Scientist: The target is a bacterial hemerythrin-like domain-containing protein: MAISKELKAAVLSMTREEKDKLLVRLINKHKDLQEQLQFQLIEGGETVQERRDAIQNTIDRLYKLEPDSSGWLMMDMRKIHSMITYHVKITKDKYGEIELVLYLLNQCFEKQLPYVQKYTSKTDGIAEYIAKRTEAVLKKIPKLHEDIQFEFMEEANALLERVHTYAPATYARQLGLPKRIEVS

The starting minibinder is: GETLKEESARRKAARKANRPKLIALLKERGLDIDPETMILTLTKEQADLFADLFKLVSGMSFDAKEFDDFYYNPDTDTYTIDLDEFFPDS

Co-folded model of the target and the binder:
């Protein structure tokens, strides 16, 4: 979202005092910006692993609860994915994004297999969701340095085997998901 | 606090209680539900109302983009929602 050349010039011509007052006003008005600056300036970027661990603990706890339906399990997973997306917005942690999404999806098969094992009308929604989320996370891996890509291969290929084996299989084929990936 | 078993039971009880509440609210707003299938076929305006009522009853929100991806049929310009996917009768 680029500002116009004219507006940019007007902003850059403001005095230091005017810019400082505007900056504080913007930070006070926008909670996301406030949290980003808190992470960057006060925490010095040192809390990334702590933030990743908190989300993983939330995933672990979710999968210990009885979901009662595949649709509600999917809704809980969507809520956790929103937490991951917000984490990336605040910290820019691209590595943690991939790590946590792969964990969310693989642990779903390990801990909640009855709700994702067979394709039925009641698993249709979660089957499509998992296949599409798998596609999205796999598209992010090649954007990383090849040494970092290597670190995800075991988990990504375990996920691919599962999405082609269990309820998501038809959607995985429709999306053209590979059976396996390698470092590119 | 609450144990995992107690939380699971509480969540199940809440979903069981919320099913008839949501059905009643939908009926009050004139939204047709097929009582044999529990499937709703909705216009865009009706789907927005459904999402509001779903949030009111359950506390969970649909992301608008994901809602369109999963429930919208562009051929008929309607949304099809299986209520039993979220609130099974048993």
């Amino acid at each position: 979202m680029a500002i116009s050349k004219e507006l940019k010039a007007a902003v850059l011509s403001m005095t230091r005092e005017e810019k400082d007052k505007l900056l504080v006003r913007l930070i006070n008005k926008h909670k996301d910006l406030q949290e980003q600056l808190q992470f960057q300036l006060i925490e010095g970027g040192e809390t990334v692993q702590e933030r990743r661990d908190a989300i993983q603990n939330t995933i672990d706890r979710l999968y210990k609860l009885e979901p009662d339906s595949s649709g509600w399990l999917m809704m809980d997973m969507r809520k956790i994915h929103s937490m991951i997306t917000y984490h990336v917005k605040i910290t820019k942690d691209k590595y943690g994004e991939i790590e946590l999404v792969l964990y969310l999806l693989n642990q779903c098969f390990e801990k909640q297999l009855p709700y994702v094992q067979k394709y039925t009308s009641k698993t249709d929604g979660i089957a499509e969701y998992i296949a599409k989320r798998t596609e999205a996370v796999l598209k992010k891996i090649p954007k990383l340095h090849e040494d970092i890509q290597f670190e995800f291969m075991e988990e990504a290929n375990a996920l691919l085997e599962r999405v082609h084996t269990y309820a998501p299989a038809t959607y995985a084929r429709q999306l053209g998901l590979p059976k396996r990936i390698e470092v590119s | 606090g609450e144990t995992l078993k107690e939380e699971s039971a509480r969540r199940k009880a809440a979903r069981k209680a919320n099913r008839p509440k949501l059905i009643a609210l939908l009926k009050e707003r004139g939204l047709d539900i097929d009582p044999e299938t529990m499937i709703l076929t909705l216009t865009k305006e009706q789907a927005d109302l459904f999402a509001d009522l779903f949030k009111l009853v359950s506390g969970m929100s649909f992301d608008a983009k994901e809602f369109d991806d999963f429930y919208y049929n562009p051929d008929t310009d309607t949304y099809t929602i299986d209520l039993d996917e979220f609130f099974p009768d048993s």

Colleague: Nothing here is measured; structures and outcomes alike are predictions.

Scientist: Does the candidate with D69E, in binder helix 3, bind more tightly than the starting design?

Colleague: Yes, it is predicted to. D69 only grazes target E128 and K132, whereas E69 lies against K132 and forms a salt bridge with it. Glutamate's extra methylene probably supplies the reach. Although binder M60 loses contact with target K79, this candidate becomes the parent.

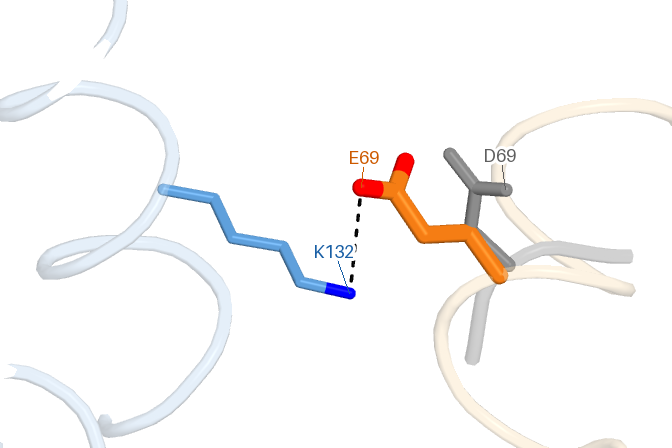
D69E beside target K132, with the old side chain gray, the new one orange and target residues blue. Here and below, any dashes link polar atoms that lie close in one sampled model; the description keeps to bonds found in a majority of the models.

Scientist: What does S8E in helix 1 do to binding?

Colleague: Nothing, in the prediction. Both side chains hydrogen-bond to the backbone of target E66. Glutamate adds contact with E66 but brings like charges together, so the effects may cancel. The parent keeps serine.

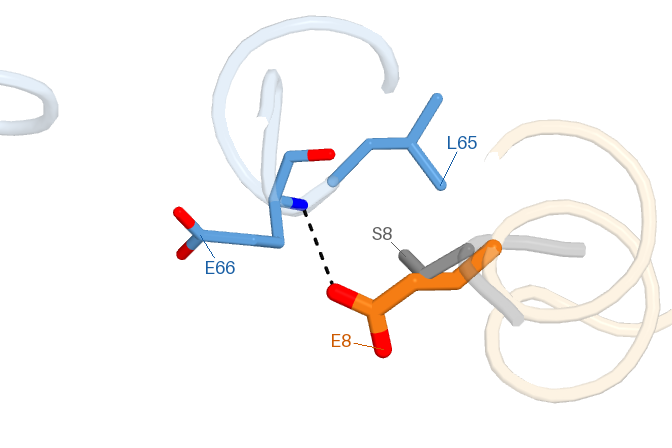
S8E with target L65 and E66.

Scientist: Does K12Y, further along helix 1, cost us anything?

Colleague: No, predicted binding holds. Tyrosine rests against target D68 as lysine does, suggesting that a positive charge is dispensable here. Binder R15 gains a salt bridge to target D76 without a net benefit, so the parent stays.

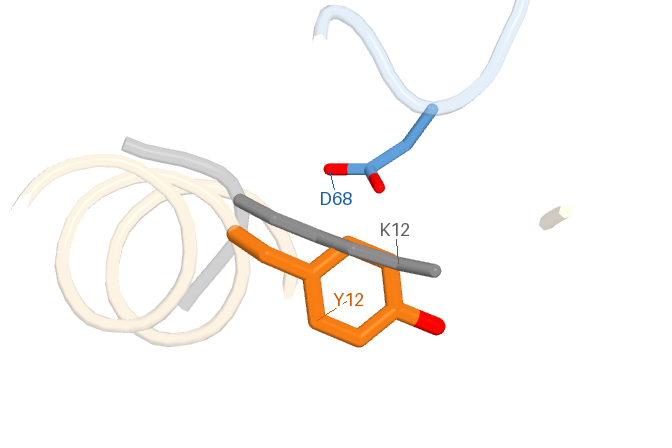
K12Y near target D68, with the old binder laid onto the new pose.

Scientist: How would you classify S58H in helix 2?

Colleague: Strongly affinity-enhancing, as modelled. Both residues touch target W72, but histidine's ring plausibly offers the flat indole a broader surface. Elsewhere, binder L4 meets target L65, F54 meets target M75 and R15 pairs with target D76, while E69 loses its K132 salt bridge. The gain may thus extend beyond the ring itself. The new parent carries D69E and S58H.

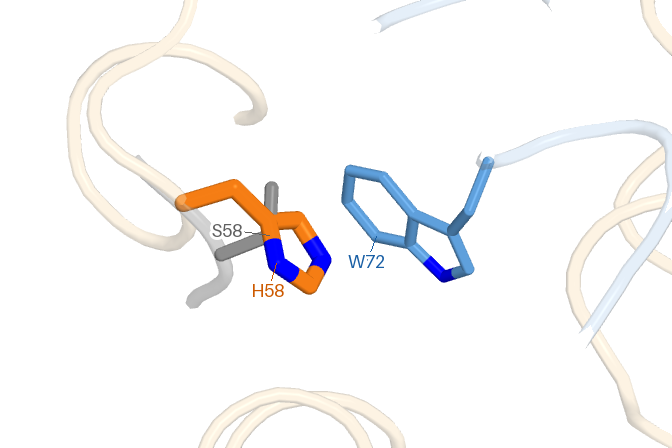
S58H with target W72.

Scientist: What's the verdict on E69I, in helix 3?

Colleague: Unfavourable, with weaker predicted binding. In this parent, E69 makes a backbone hydrogen bond to target K132 and a salt bridge to R133. Isoleucine touches target M74 instead, the pose shifts, and binder F70 leaves target R78, E128 and Y129. The acid seems to help position this helix, and we keep it.

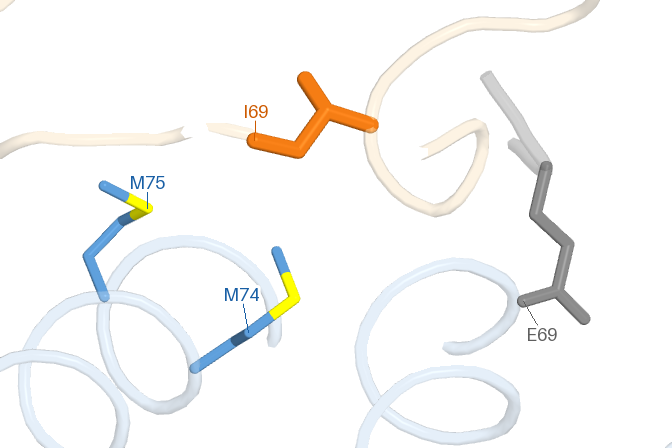
E69I near target M74 and M75, with the old binder laid onto the new pose.

Scientist: Does E66D, in the same binder helix, bind more tightly than the parent?

Colleague: No, far less tightly, by the prediction. Either acid forms a salt bridge with target R78, so that contact doesn't explain it. Binder F54 loses target M75, and D84 loses its bonds to target K122. Perhaps the shorter acid reaches its partner only by disturbing the fit elsewhere.

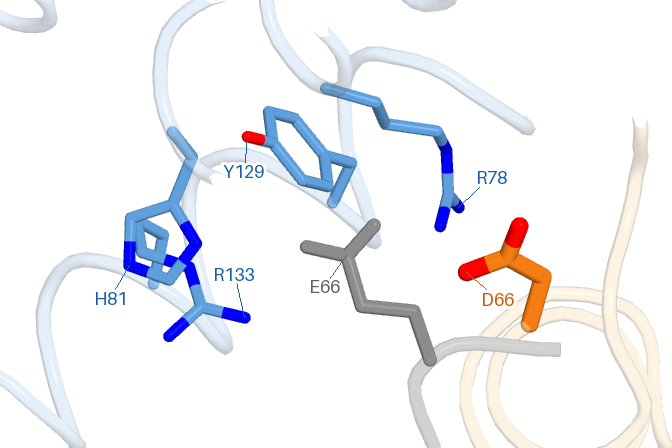
E66D among target R78, H81, Y129 and R133.

Scientist: Sum up the effect of F70Y, also in helix 3.

Colleague: Decline, and the computed drop is large. Both rings nestle among target R78, E128, Y129 and K132, and tyrosine adds a hydrogen bond to R133. However, binder D84, F87 and D89 lose contacts with target K122. Accommodating the hydroxyl may cost more than its bond returns.

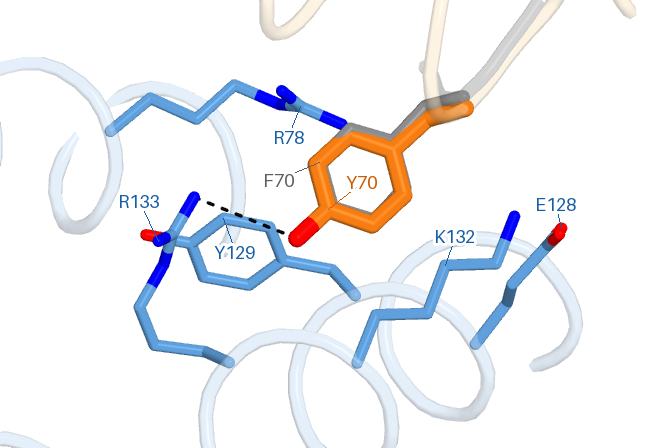
F70Y among target R78, E128, Y129, K132 and R133.

Scientist: Is there a price for E85L, in the binder's tail loop?

Colleague: Yes, predicted binding drops. E85 hydrogen-bonds with target S69 and G71 through its backbone, bonds to the backbone of G125 and leans on K122. Leucine merely brushes target S121 and K122, and binder F86 loses target W72. Removing a like charge near target D124 apparently cannot repay those losses, so glutamate stays.

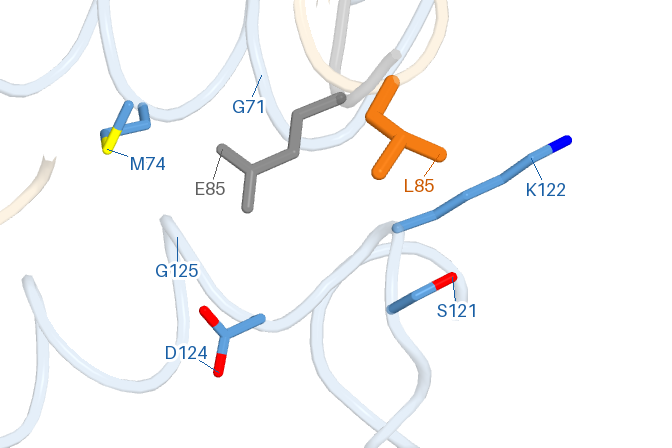
E85L with target G71, M74, S121, K122, D124 and G125.

Scientist: Is Y71F, in helix 3, enhancing, reducing or neutral?

Colleague: Affinity-reducing, in the model. Y71 has only marginal contact with target M74 and R78, and phenylalanine has none that persists. Binder F70 trades target K132 for M74, and D84 lets go of target K122. The hydroxyl may help seat this region, though the contacts are thin evidence. The parent stands.

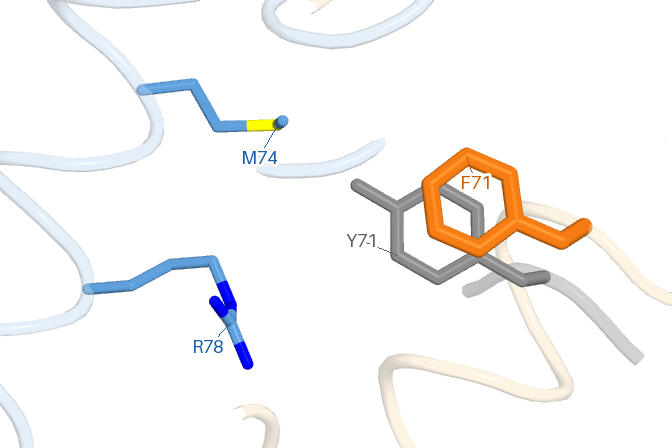
Y71F with target M74 and R78.

Scientist: And the verdict on F54I, in helix 2?

Colleague: Very unfavourable, with much weaker binding expected. F54 lies against target W72 and M75, while isoleucine keeps no lasting hold on the target. Binder F62 also loses M75. A shorter, branched side chain probably cannot span the distance to this hydrophobic patch.

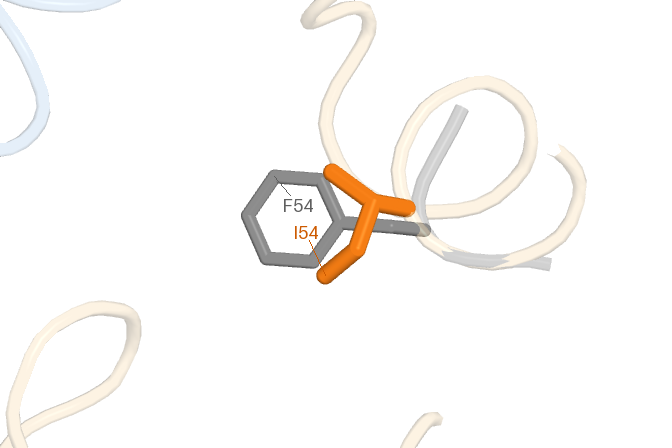
F54I with the old binder laid onto the new pose and no target residue near enough to draw.

Scientist: Does E2G, in the loop at the binder's N-terminus, tighten binding?

Colleague: No, it is modelled as binding about as tightly. E2 scarcely reaches target R61, and glycine makes no stable contact, so there seems little to lose. The change isn't carried forward.

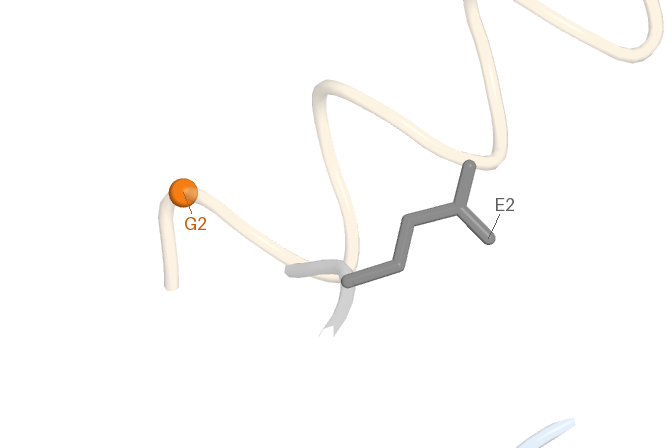
E2G with the old binder laid onto the new pose and no target residue within drawing range.

Scientist: Give me a word for R11F in helix 1.

Colleague: Decline, predicted to be steep. Phenylalanine preserves arginine's contact with target L65 but cannot replace its salt bridge to D76. Binder R15 also loses its hydrogen bond to the backbone of target P67. Arginine likely suits this spot because it has both a hydrocarbon stem for the leucine and a charged tip for the aspartate.

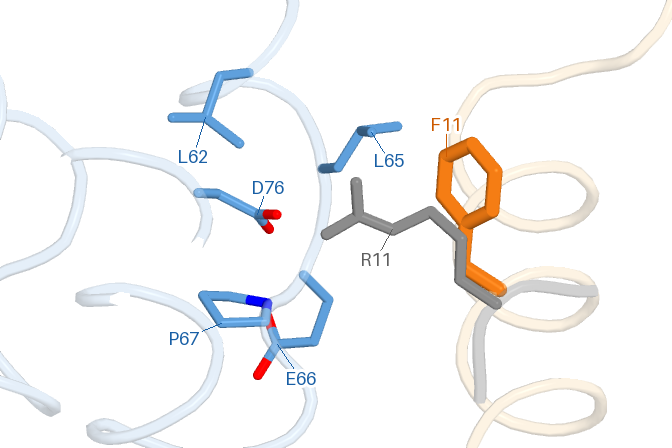
R11F with target L62, L65, E66, P67 and D76.

Scientist: Do we give anything up with S8T, in that same helix?

Colleague: Yes, computed binding weakens. Threonine touches target E66 but lacks serine's hydrogen bond to its backbone, and binder R15 loses its bond to target P67. The added methyl may turn the hydroxyl away from its partner.

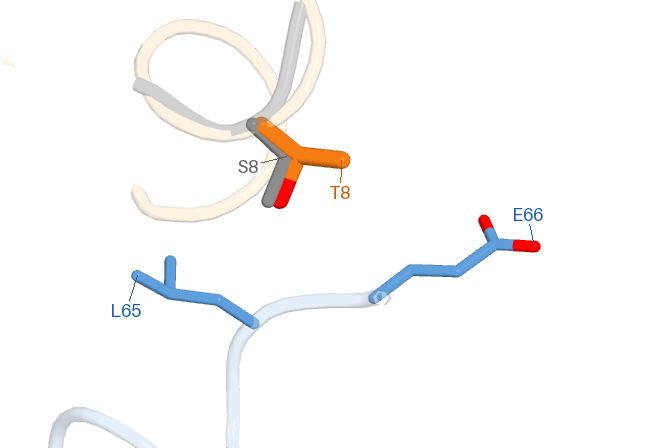
S8T with target L65 and E66.

Scientist: How do you classify S8Q?

Colleague: Sharply affinity-reducing, as predicted. Glutamine keeps the hydrogen bond to target E66 and adds contact there, yet binder L4 loses target L65, R15 its bond to target P67, and E69 its salt bridge to target R133. Size alone can't be the reason, since the similarly sized glutamate is tolerated, albeit in an earlier parent. The local contacts leave this unexplained, and serine stays.

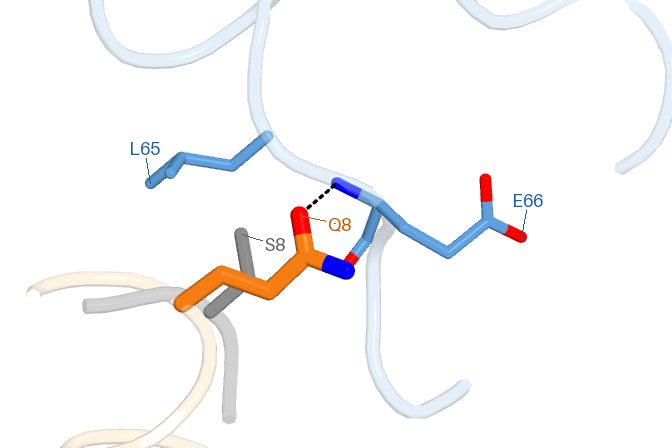
S8Q with target L65 and E66.

Scientist: What's the verdict on F54L, in helix 2?

Colleague: Unfavourable, with far weaker predicted binding. Like isoleucine, leucine fails to maintain phenylalanine's contacts with target W72 and M75. Together these candidates suggest that being hydrophobic isn't enough, and that the ring's reach and flat shape matter.

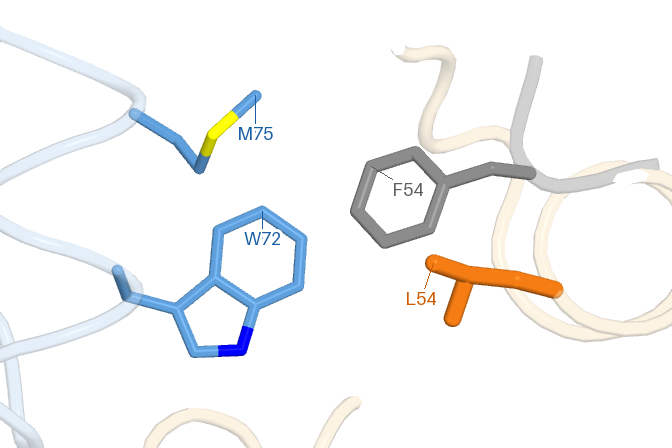
F54L with target W72 and M75.

Scientist: Does F87K, in the tail loop, bind more tightly than the parent?

Colleague: Yes, tighter binding is predicted. The residue's backbone hydrogen bond moves from target K122 to S69, and binder D89 gains a backbone-to-backbone bond with target D68, while binder D84 releases K122. Lysine shows no salt bridge, so it may help by letting the tail settle along the target's loop. F87K joins the parent.

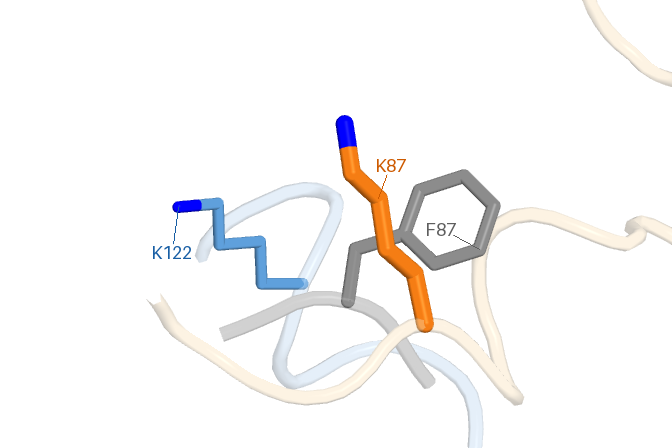
F87K with target K122.

Scientist: What is the consequence of E85D, in the same loop?

Colleague: None, as computed. In this parent E85 rests against target M74, and aspartate does likewise, so the acid's length appears unimportant here. The parent is unchanged.

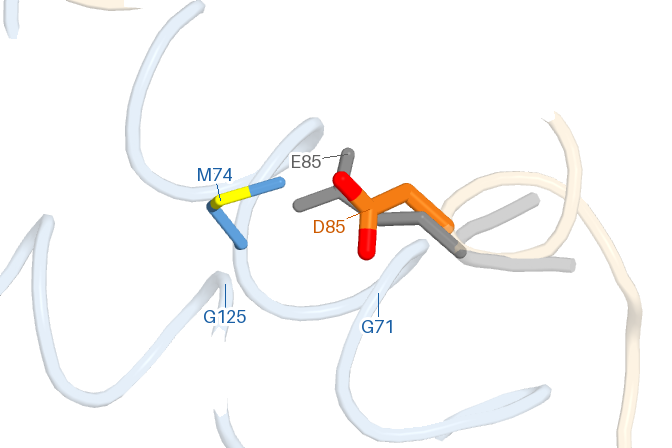
E85D with target G71, M74 and G125.

Scientist: Which design comes out best overall?

Colleague: The one carrying D69E, S58H and F87K, predicted to bind far better than the start, with a confidently modelled interface: GETLKEESARRKAARKANRPKLIALLKERGLDIDPETMILTLTKEQADLFADLFKLVHGMSFDAKEFDEFYYNPDTDTYTIDLDEFKPDS

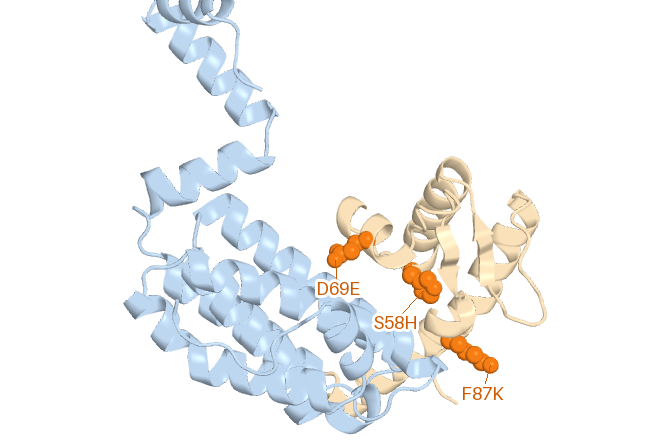
The final complex, with the target pale blue, the binder pale orange and side chains that differ from the start as orange spheres.

Scientist: So what does this target want from a binder?

Colleague: The predictions favour rings around target W72 and M75. Binder F54 touches both and H58 meets W72, with M60, F62 and F86 completing the hydrophobic cover. At the basic patch of target R78, K132 and R133, they favour long acids at binder positions 66 and 69, phenylalanine at 70 and tyrosine at 71.

In helix 1, they favour serine at 8, bonded to the backbone of target E66, and arginine at 11, paired with target D76 alongside binder R15. In the tail, they favour an acid of either length at 85 and lysine at 87, with backbone hydrogen bonds to target D68 and S69. Binder positions 2 and 12 tolerate the changes tried.

Predicted binding suffers with leucine or isoleucine at 54, hydrophobic replacements at 11, 69 or 85, and threonine or glutamine at 8. Even conservative changes in helix 3 are disfavoured: shortening the acid at 66, adding a hydroxyl at 70 or removing the one at 71.